Designing a minibinder for a Robbsia andropogonis secretion chaperone

The target is a type III secretion system chaperone from Robbsia andropogonis, or possibly one domain of it.

Target sequence: MPTANDLLTTLAQQAGLPLTFDANGWCMFEIDGLWVALHRTPSHLIMHGMIGAYPDRLDDATFWRDALFRNTATLKTAGAAISMHDGRTLILTRPVANDLPDINSIGALSVTFVDTLRGLAAALPMADTTPLPSAASDGGMLPMFGGPYMAV

The site centres on strands bearing the target's Trp26, Met28, Trp35, His48, Met50, His85 and Ile91. Around these lie loops carrying Asp22, Asp59 and Asp86, and a helical stretch with Trp64 and Leu68.

The starting binder has 82 residues: DFVLRIDLSGFSPEQRREYEDLRRELERSAGDEGRRWLVLYRMSDVVDPALIEAADAGDDERYDAILDANADYFARSARALA

Here is the predicted structure of the unmutated complex.
């Protein structure tokens, strides 16, 4: 029966990355300028993705309603939920059961998650700030995820 | 950020250790806002369950202690729903 450790080991092999859990059961990395965290729990590996922080939109009800409306499609197509934290940030989450019937599908699930995260970050832009583009790392091009990465 | 000023009275030793590890990781994320926001989210993921656990256990003394010591933090979360 696969565990979250087995899922991460398989994903690391599929992605060609040295992904490991820290002492608290988290694995954080950056793909194409997008931050992802994988959380080991007894029953699930939970994927988290940082969609964005929106301090200038706290009173913009239209923006928050748009994010909420996107949640239905996000759930149906990617098995993921959009949540708001700290009144200003949006996080994408996807629980993956540790007993995933085909452990080798973790790569495809992760690609879907990252593609969804990328699409949401683009569709829900932060207020006009001048973001620095993510620099490609020497070892960081990942065709599986469609961009450069940086492990923490 | 109110999550940085949490009074950990009433938290388990495991929750206290994880919170302190996250404070150190936050220092290492300086200059990377995406990483910083995700670490702050993880800190809330330590803090919020402590109150929920006390509520689920019916431990009114622990619940009140956590809530009263961290009222600004929990009030901020409630205002986000308005």
């Amino acid at each position: 029966m696969p565990t979250a450790n087995d899922l991460l080991t398989t994903l690391a092999q599929q992605a060609g990355l040295p992904l490991t859990f820290d002492a608290n059961g988290w694995c954080m990395f950056e793909i194409d300028g997008l931050w992802v965290a994988l959380h080991r729990t007894p029953s699930h590996l939970i994927m988290h993705g940082m969609i964005g922080a929106y301090p200038d939109r706290l009173d913009d009800a239209t923006f928050w309603r748009d994010a909420l409306f996107r949640n239905t499609a996000t759930l149906k197509t990617a098995g993921a939920a959009i949540s708001m934290h700290d009144g200003r940030t949006l996080i994408l989450t996807r629980p993956v059961a540790n007993d995933l019937p085909d452990i080798n599908s973790i790569g495809a699930l992760s690609v879907t998650f990252v593609d969804t995260l990328r699409g949401l970050a683009a569709a829900l832009p932060m207020a006009d700030t001048t973001p620095l583009p993510s620099a490609a790392s020497d070892g960081g091009m990942l065709p599986m995820f469609g961009g450069p990465y940086m492990a923490v | 950020d109110f999550v940085l000023r949490i009074d950990l009275s009433g938290f388990s030793p495991e929750q206290r250790r994880e919170y302190e590890d996250l404070r150190r990781e936050l220092e290492r994320s300086a200059g990377d806002e995406g990483r910083r926001w995700l670490v702050l989210y993880r800190m809330s993921d330590v803090v919020d369950p402590a109150l929920i656990e006390a509520a689920d256990a019916g431990d009114d003394e622990r619940y009140d202690a956590i809530l009263d010591a961290n009222a600004d933090y929990f009030a901020r979360s409630a205002r986000a729903l308005a």

Every structure and verdict here comes from computation, not from measured affinity. Each round mutates the best design so far, called the baseline, and is compared with it.

1. The binder's Tyr41 hydrogen-bonds to the target's His48 and rests against its His85 and Ile91, while binder Ser77 makes no steady contact. Does Y41F+S77Q make a better binder? No, a worse one is predicted, with no reliable pose. Phenylalanine lacks the hydroxyl and glutamine is longer than serine, but their effects cannot be separated.

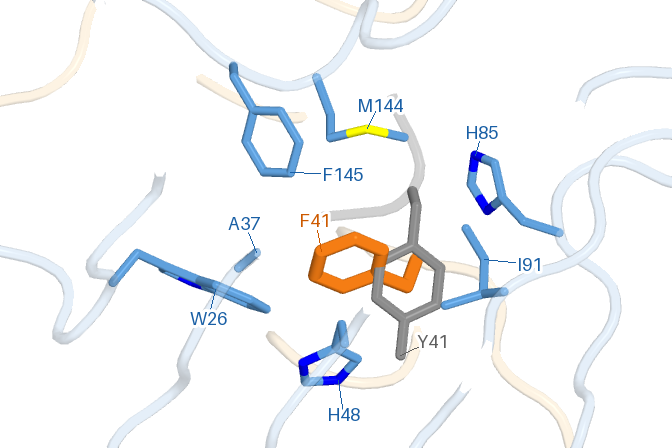
Y41F near target Trp26, His48, His85 and Ile91, with the old side chain gray, the new one orange and target residues blue. These views use one predicted model apiece and draw its polar contacts as dashes; only those that persist from model to model count as bonds in the text.

2. Would you expect R35K+Y41A to loosen the hold, given that binder Arg35 lies against target Trp35 and binder Tyr41 against the target's histidines? Yes, the predicted hold loosens, and the binder has no dependable placement. Alanine removes the whole ring, which may leave a gap.

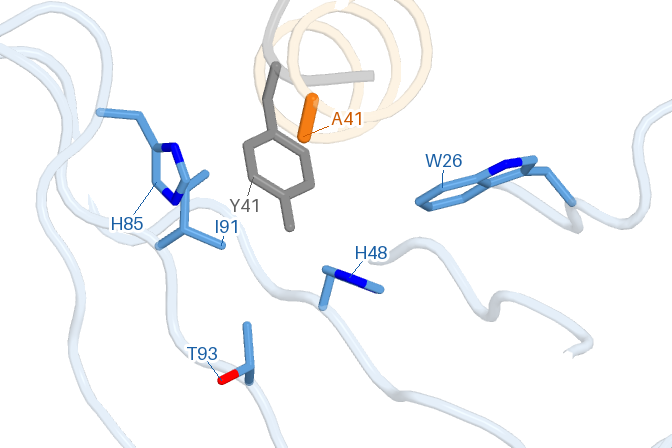
Y41A overlaid on the baseline pose, near target His48, His85 and Ile91.

3. The binder's Asp1 sits near the like-charged target Asp86, its Glu18 and Asp21 meet target Asn24, and its Arg35 meets target Trp35. What does D1Y+E18Q+D21T+R35K do to binding? It weakens predicted binding and leaves the pose uncertain. Any relief from removing a repulsive charge may be outweighed by disturbing the other contacts.

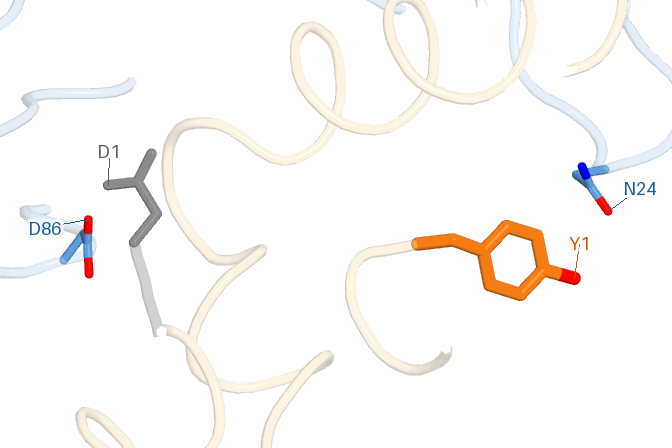
D1Y overlaid on the baseline pose, with target Asn24 and Asp86.

4. Does D21T+R35F+V39I+Y41L improve the binder, whose old residues touch the target's Asn24, Trp35, Met28 and histidine patch, respectively? No, it is predicted to be worse, with no trustworthy pose. Leucine may fit the histidines less well than a flat ring, though any of these mutations could be responsible.

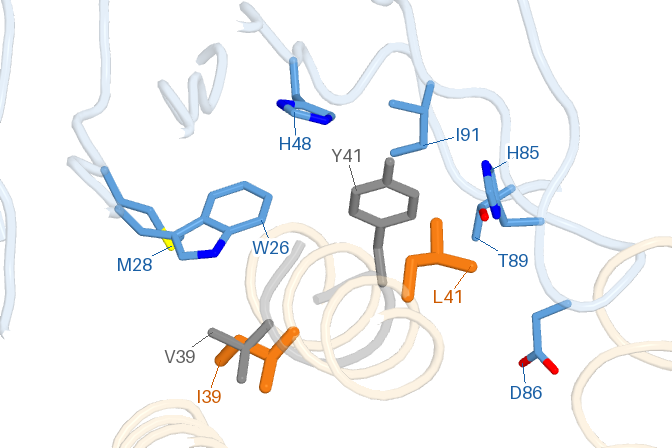
Y41L and V39I overlaid on the baseline pose, near target Met28, His48 and His85.

5. Binder Glu18 touches target Asn24, and binder Trp37 spreads over the target's Met50, Ala53, Arg88 and Thr89. Should E18Y+W37E loosen the grip? Yes, the modelled grip loosens, and no clear pose emerges. One position gains bulk while the other loses it, and nothing shows which matters.

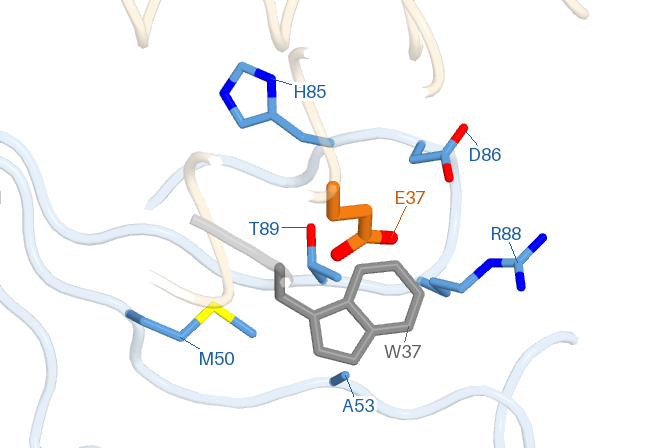
W37E overlaid on the baseline pose, near target Met50, Ala53 and Arg88.

6. What does R35I+Y41A do to binding, replacing the residues that lean on the target's Trp35 and on its His48, His85 and Ile91? Predicted binding weakens, without a settled pose. Alanine at binder position 41 has now fared poorly with different partners, suggesting a need for bulk, although Arg35 is lost both times too.

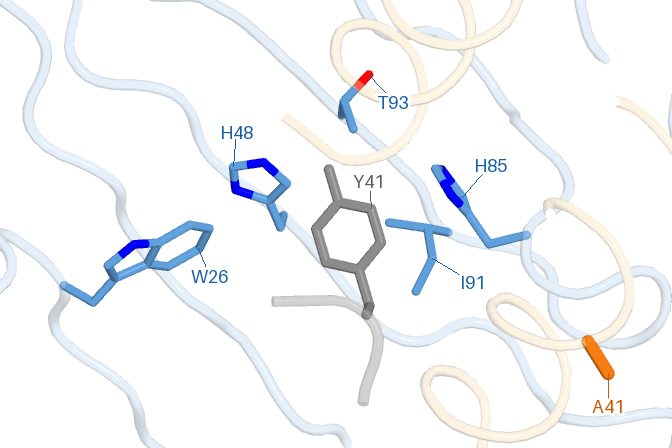
Y41A overlaid on the baseline pose, near target Trp26, His48 and Ile91.

7. The binder's Leu38 nestles among target Met28, Trp35, Val36 and Ala37, and its Ala80 grazes target Met84 and Gly87. Is L38F+A80V an improvement? No, the prediction is worse and the placement unreliable. Both replacements are larger, and a rigid ring may crowd the space that leucine fills.

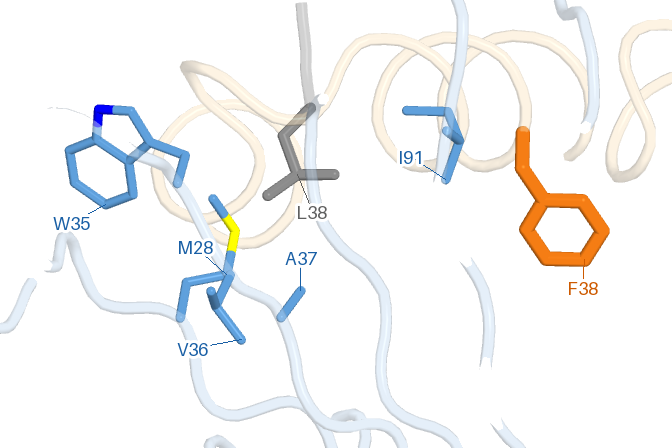
L38F overlaid on the baseline pose, among target Met28, Trp35, Val36 and Ala37.

8. Binder Val39 touches target Met28, Tyr41 meets the target's histidines, and Ala80 skims target Met84. Binder Arg42 forms a salt bridge with target Asp22 and lies on target Trp26 and Met28. Would V39L+Y41L+R42H+A80R loosen the hold? Yes, the computed hold loosens, with no credible pose. Histidine is shorter than arginine and mostly neutral, so losing the salt bridge is one plausible cause.

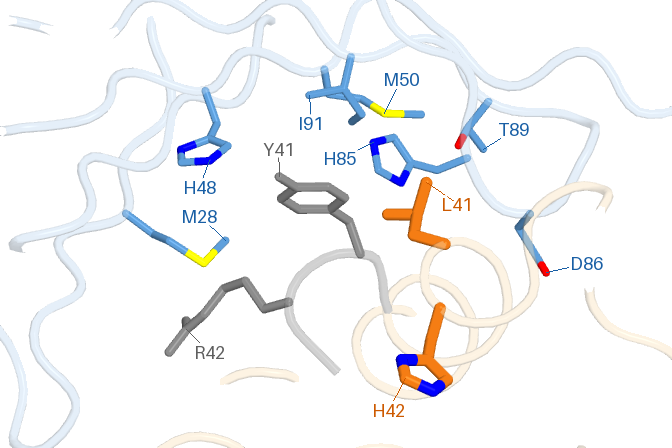
Y41L and R42H overlaid on the baseline pose, near target Met28, His48 and Ile91.

9. What does E25P+D32P do, when binder Glu25 has no steady contact and binder Asp32 hydrogen-bonds to target Trp35 near the like-charged target Glu30? It weakens predicted binding, and the pose is unresolved. Proline at position 25 may disrupt the binder's first helix, and at 32 it could reshape a loop. The starting design remains the baseline.

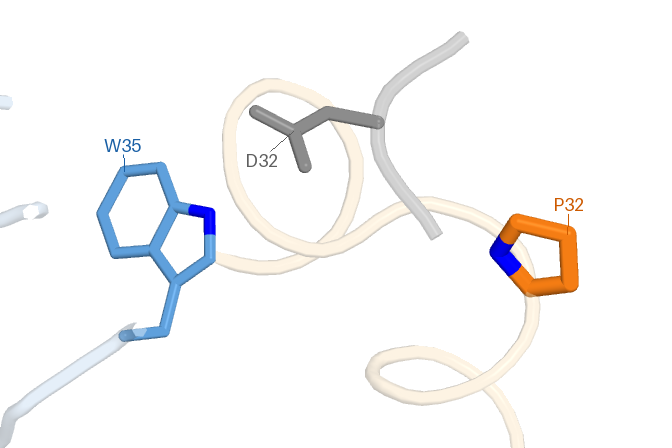
D32P overlaid on the baseline pose, beside target Trp35.

10. Binder Trp37 covers target Met50 and its surroundings, Leu38 sits by target Met28 and Trp35, Leu40 has no steady partner, and Asp45 brushes target Trp26 and His39. Does W37D+L38M+L40E+D45H make a better binder? Yes, it is predicted to, and it becomes the baseline. The binder's Met38 keeps leucine's contacts and also reaches target Gly49 and Met50, while its His45 settles against target Trp26. Binder Asp37 retains only target Met50, and binder Glu40 approaches the like-charged target Asp86, which binder Asp1 leaves. Better packing by the flexible methionine and the histidine ring may outweigh the costs, but neither is tested alone.

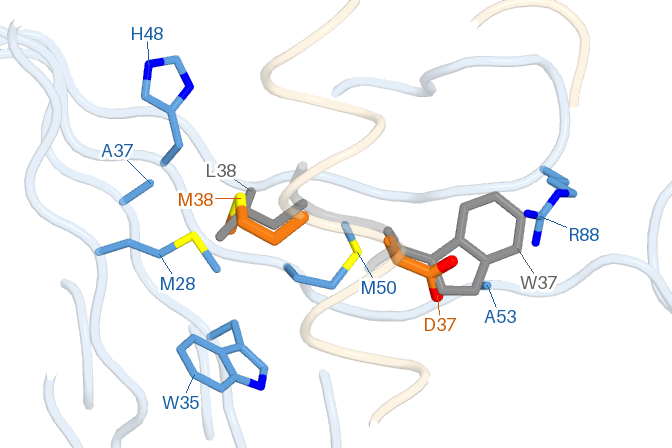
L38M and W37D, with target Met28, Trp35, Met50 and Arg88.

11. Would you expect V3I+P49H to loosen the hold, when neither old residue steadily touches the target? No, the predicted hold tightens, and both mutations are kept. Binder Ile3 only grazes target Asp86, and binder His49 makes no lasting contact. Elsewhere, the binder's Arg76 gains a hydrogen bond to the target's Asp86 backbone and its Ala80 meets target Met84, while its Asp32 leaves target Trp35 and its Arg35 leaves target Met28. The benefit seems indirect, perhaps a shift in how the helices sit.

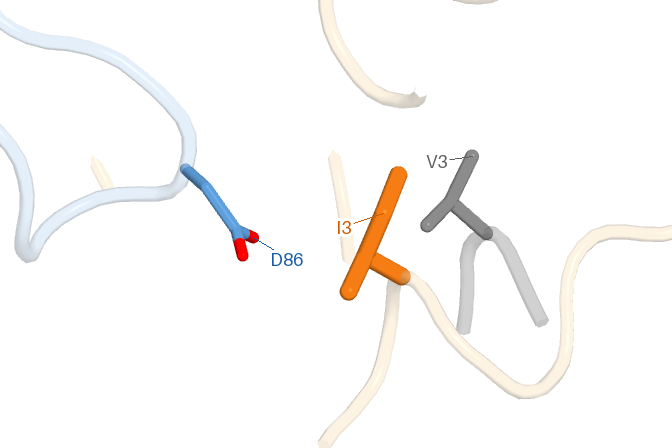
V3I with target Asp86.

12. The binder's Tyr73 brushes target Asp86, and its Arg79 rests on target Leu58 and forms a salt bridge with target Asp59. What does Y73D+R79K do to binding? It weakens it in the prediction. Neither new residue holds a contact, and binder Arg76 loses its packing and backbone hydrogen bond at target Asp86. Lysine's charge appears insufficient to replace arginine, and the new aspartate may be repelled by that acidic loop.

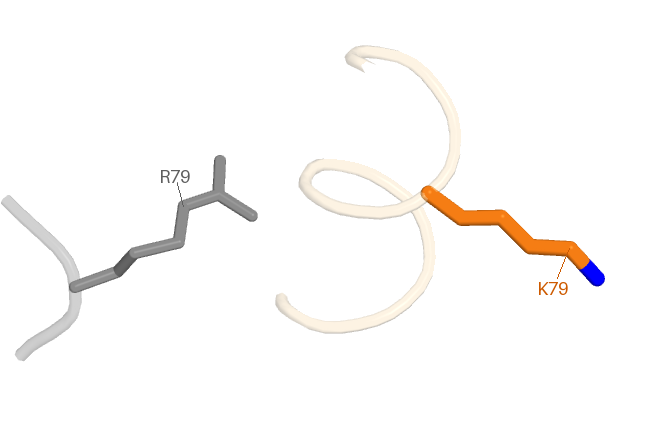
R79K with the old binder overlaid on the new pose and no target residue near enough to draw.

13. Does R35V+M38A improve the binder, where Arg35 lies on target Trp35 and Met38 stretches from target Met28 to Met50? No, it is predicted to be far worse, with no convincing pose. Alanine probably leaves the central hydrophobic patch unfilled, although shortening Arg35 could contribute.

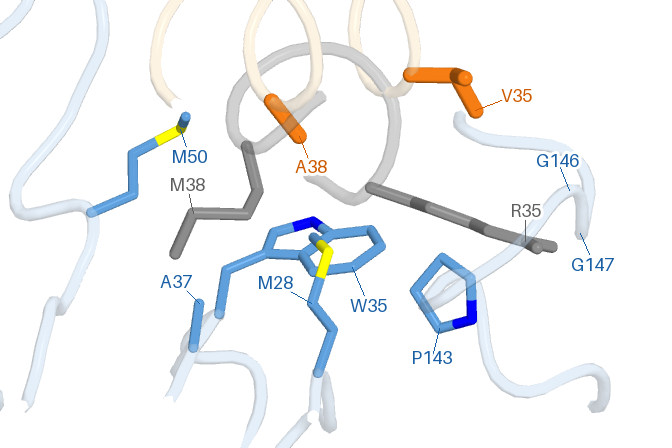
M38A and R35V, with target Met28, Trp35, Ala37 and Met50.

14. Binder Tyr19 has no steady contact, while binder Glu40 now forms a salt bridge with target Arg88 but remains near target Asp86. Should Y19F+E40N loosen the grip? No, the modelled grip tightens, giving a new baseline. The binder's Asn40 just skims target Arg88, and its Phe19 stays out of contact. Removing the repulsion may be worth more than the salt bridge, though Phe19 could act within the binder.

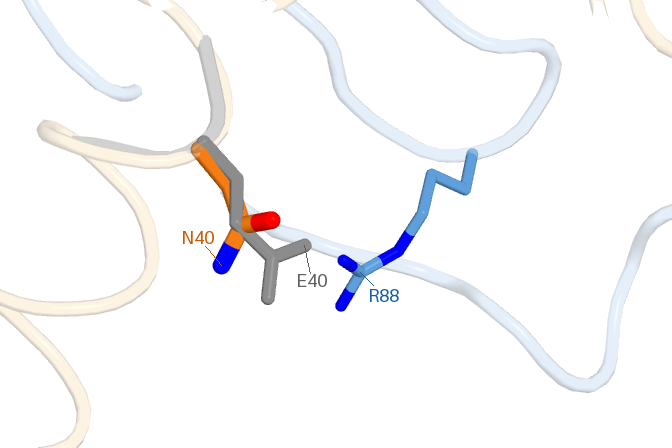
E40N with target Arg88.

15. What does Y41H+Y73L do to binding, with binder Tyr41 still bonded to target His48 and binder Tyr73 now resting on target Asp86? Predicted binding weakens greatly. Binder His41 keeps the old contacts and adds a hydrogen bond to target His85. Binder Leu73, however, loses touch, and binder Arg76 loses its salt bridge and backbone hydrogen bond to target Asp86. That suggests tyrosine supports this loop contact, though a more polar ring at position 41 may also cost something.

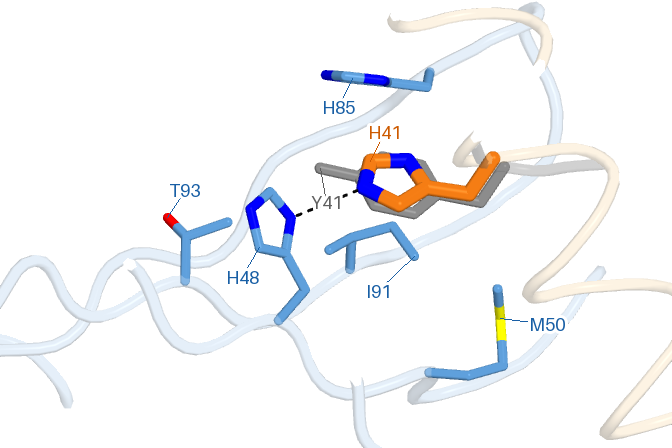
Y41H with target His48, Met50, His85 and Ile91.

16. Binder Tyr41 hydrogen-bonds to target His48, and binder Ser77 now does so to the backbone of target Gly87. Does Y41F+S77N make a better binder? Yes, by prediction, and it is kept. Binder Phe41 gives up its hydrogen bond but keeps its packing and adds target Trp26. Binder Asn77 bonds to the backbone of target Met84, Asp86 and Gly87, and binder Leu81 now meets target Trp64 and Leu68. Y41F also appears in round 1, so the different outcome may reflect asparagine fitting this backbone better than glutamine, or the changed baseline.

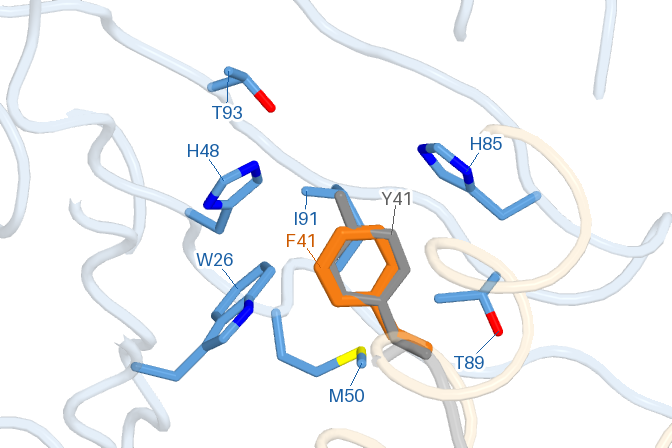
Y41F with target Trp26, His48, His85 and Ile91.

The round 16 design is the best overall, with a confidently modelled interface and a prediction far better than the start's. It carries V3I+Y19F+W37D+L38M+L40N+Y41F+D45H+P49H+S77N.

Final sequence: DFILRIDLSGFSPEQRREFEDLRRELERSAGDEGRRDMVNFRMSHVVDHALIEAADAGDDERYDAILDANADYFARNARALA

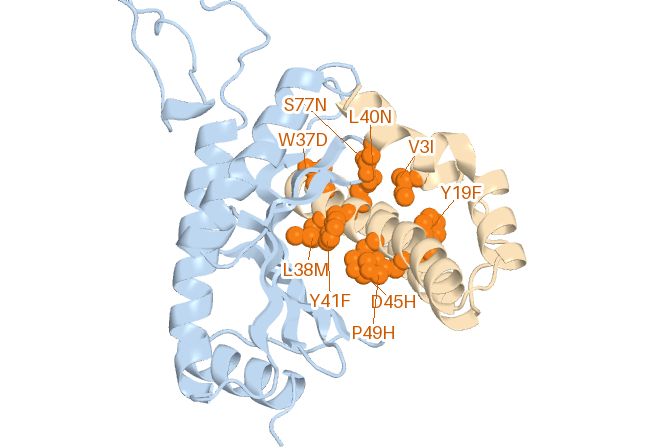
The final complex, with the target pale blue, the binder pale orange and side chains that differ from the start as orange spheres.

What does this target want from a binder? Since mutations always come in groups, each preference is an inference. On the binder's second helix, the predictions favor a flexible hydrophobic side chain such as Met38 between target Met28 and Met50, and a phenylalanine or tyrosine ring at position 41 against target His48, His85 and Ile91. Beside these, binder Arg35 lies on target Trp35, binder Arg42 pairs with target Asp22, and binder His45 covers target Trp26. Position 37 does not seem to need tryptophan.

On the third helix, they favor Tyr73 and Arg76 against target Asp86, Asn77 bonding to the neighbouring target backbone, and Arg79 reaching target Asp59. Binder Ala80 and Leu81 supply hydrophobic contact around target Trp64 and Met84.

The predictions disfavor designs with alanine or phenylalanine at binder position 38, alanine, leucine or histidine at 41, replacements for Arg35, Arg42, Tyr73 or Arg79, or prolines at 25 and 32. Near target Asp86, they lean toward a neutral residue at binder position 40 over an acidic one.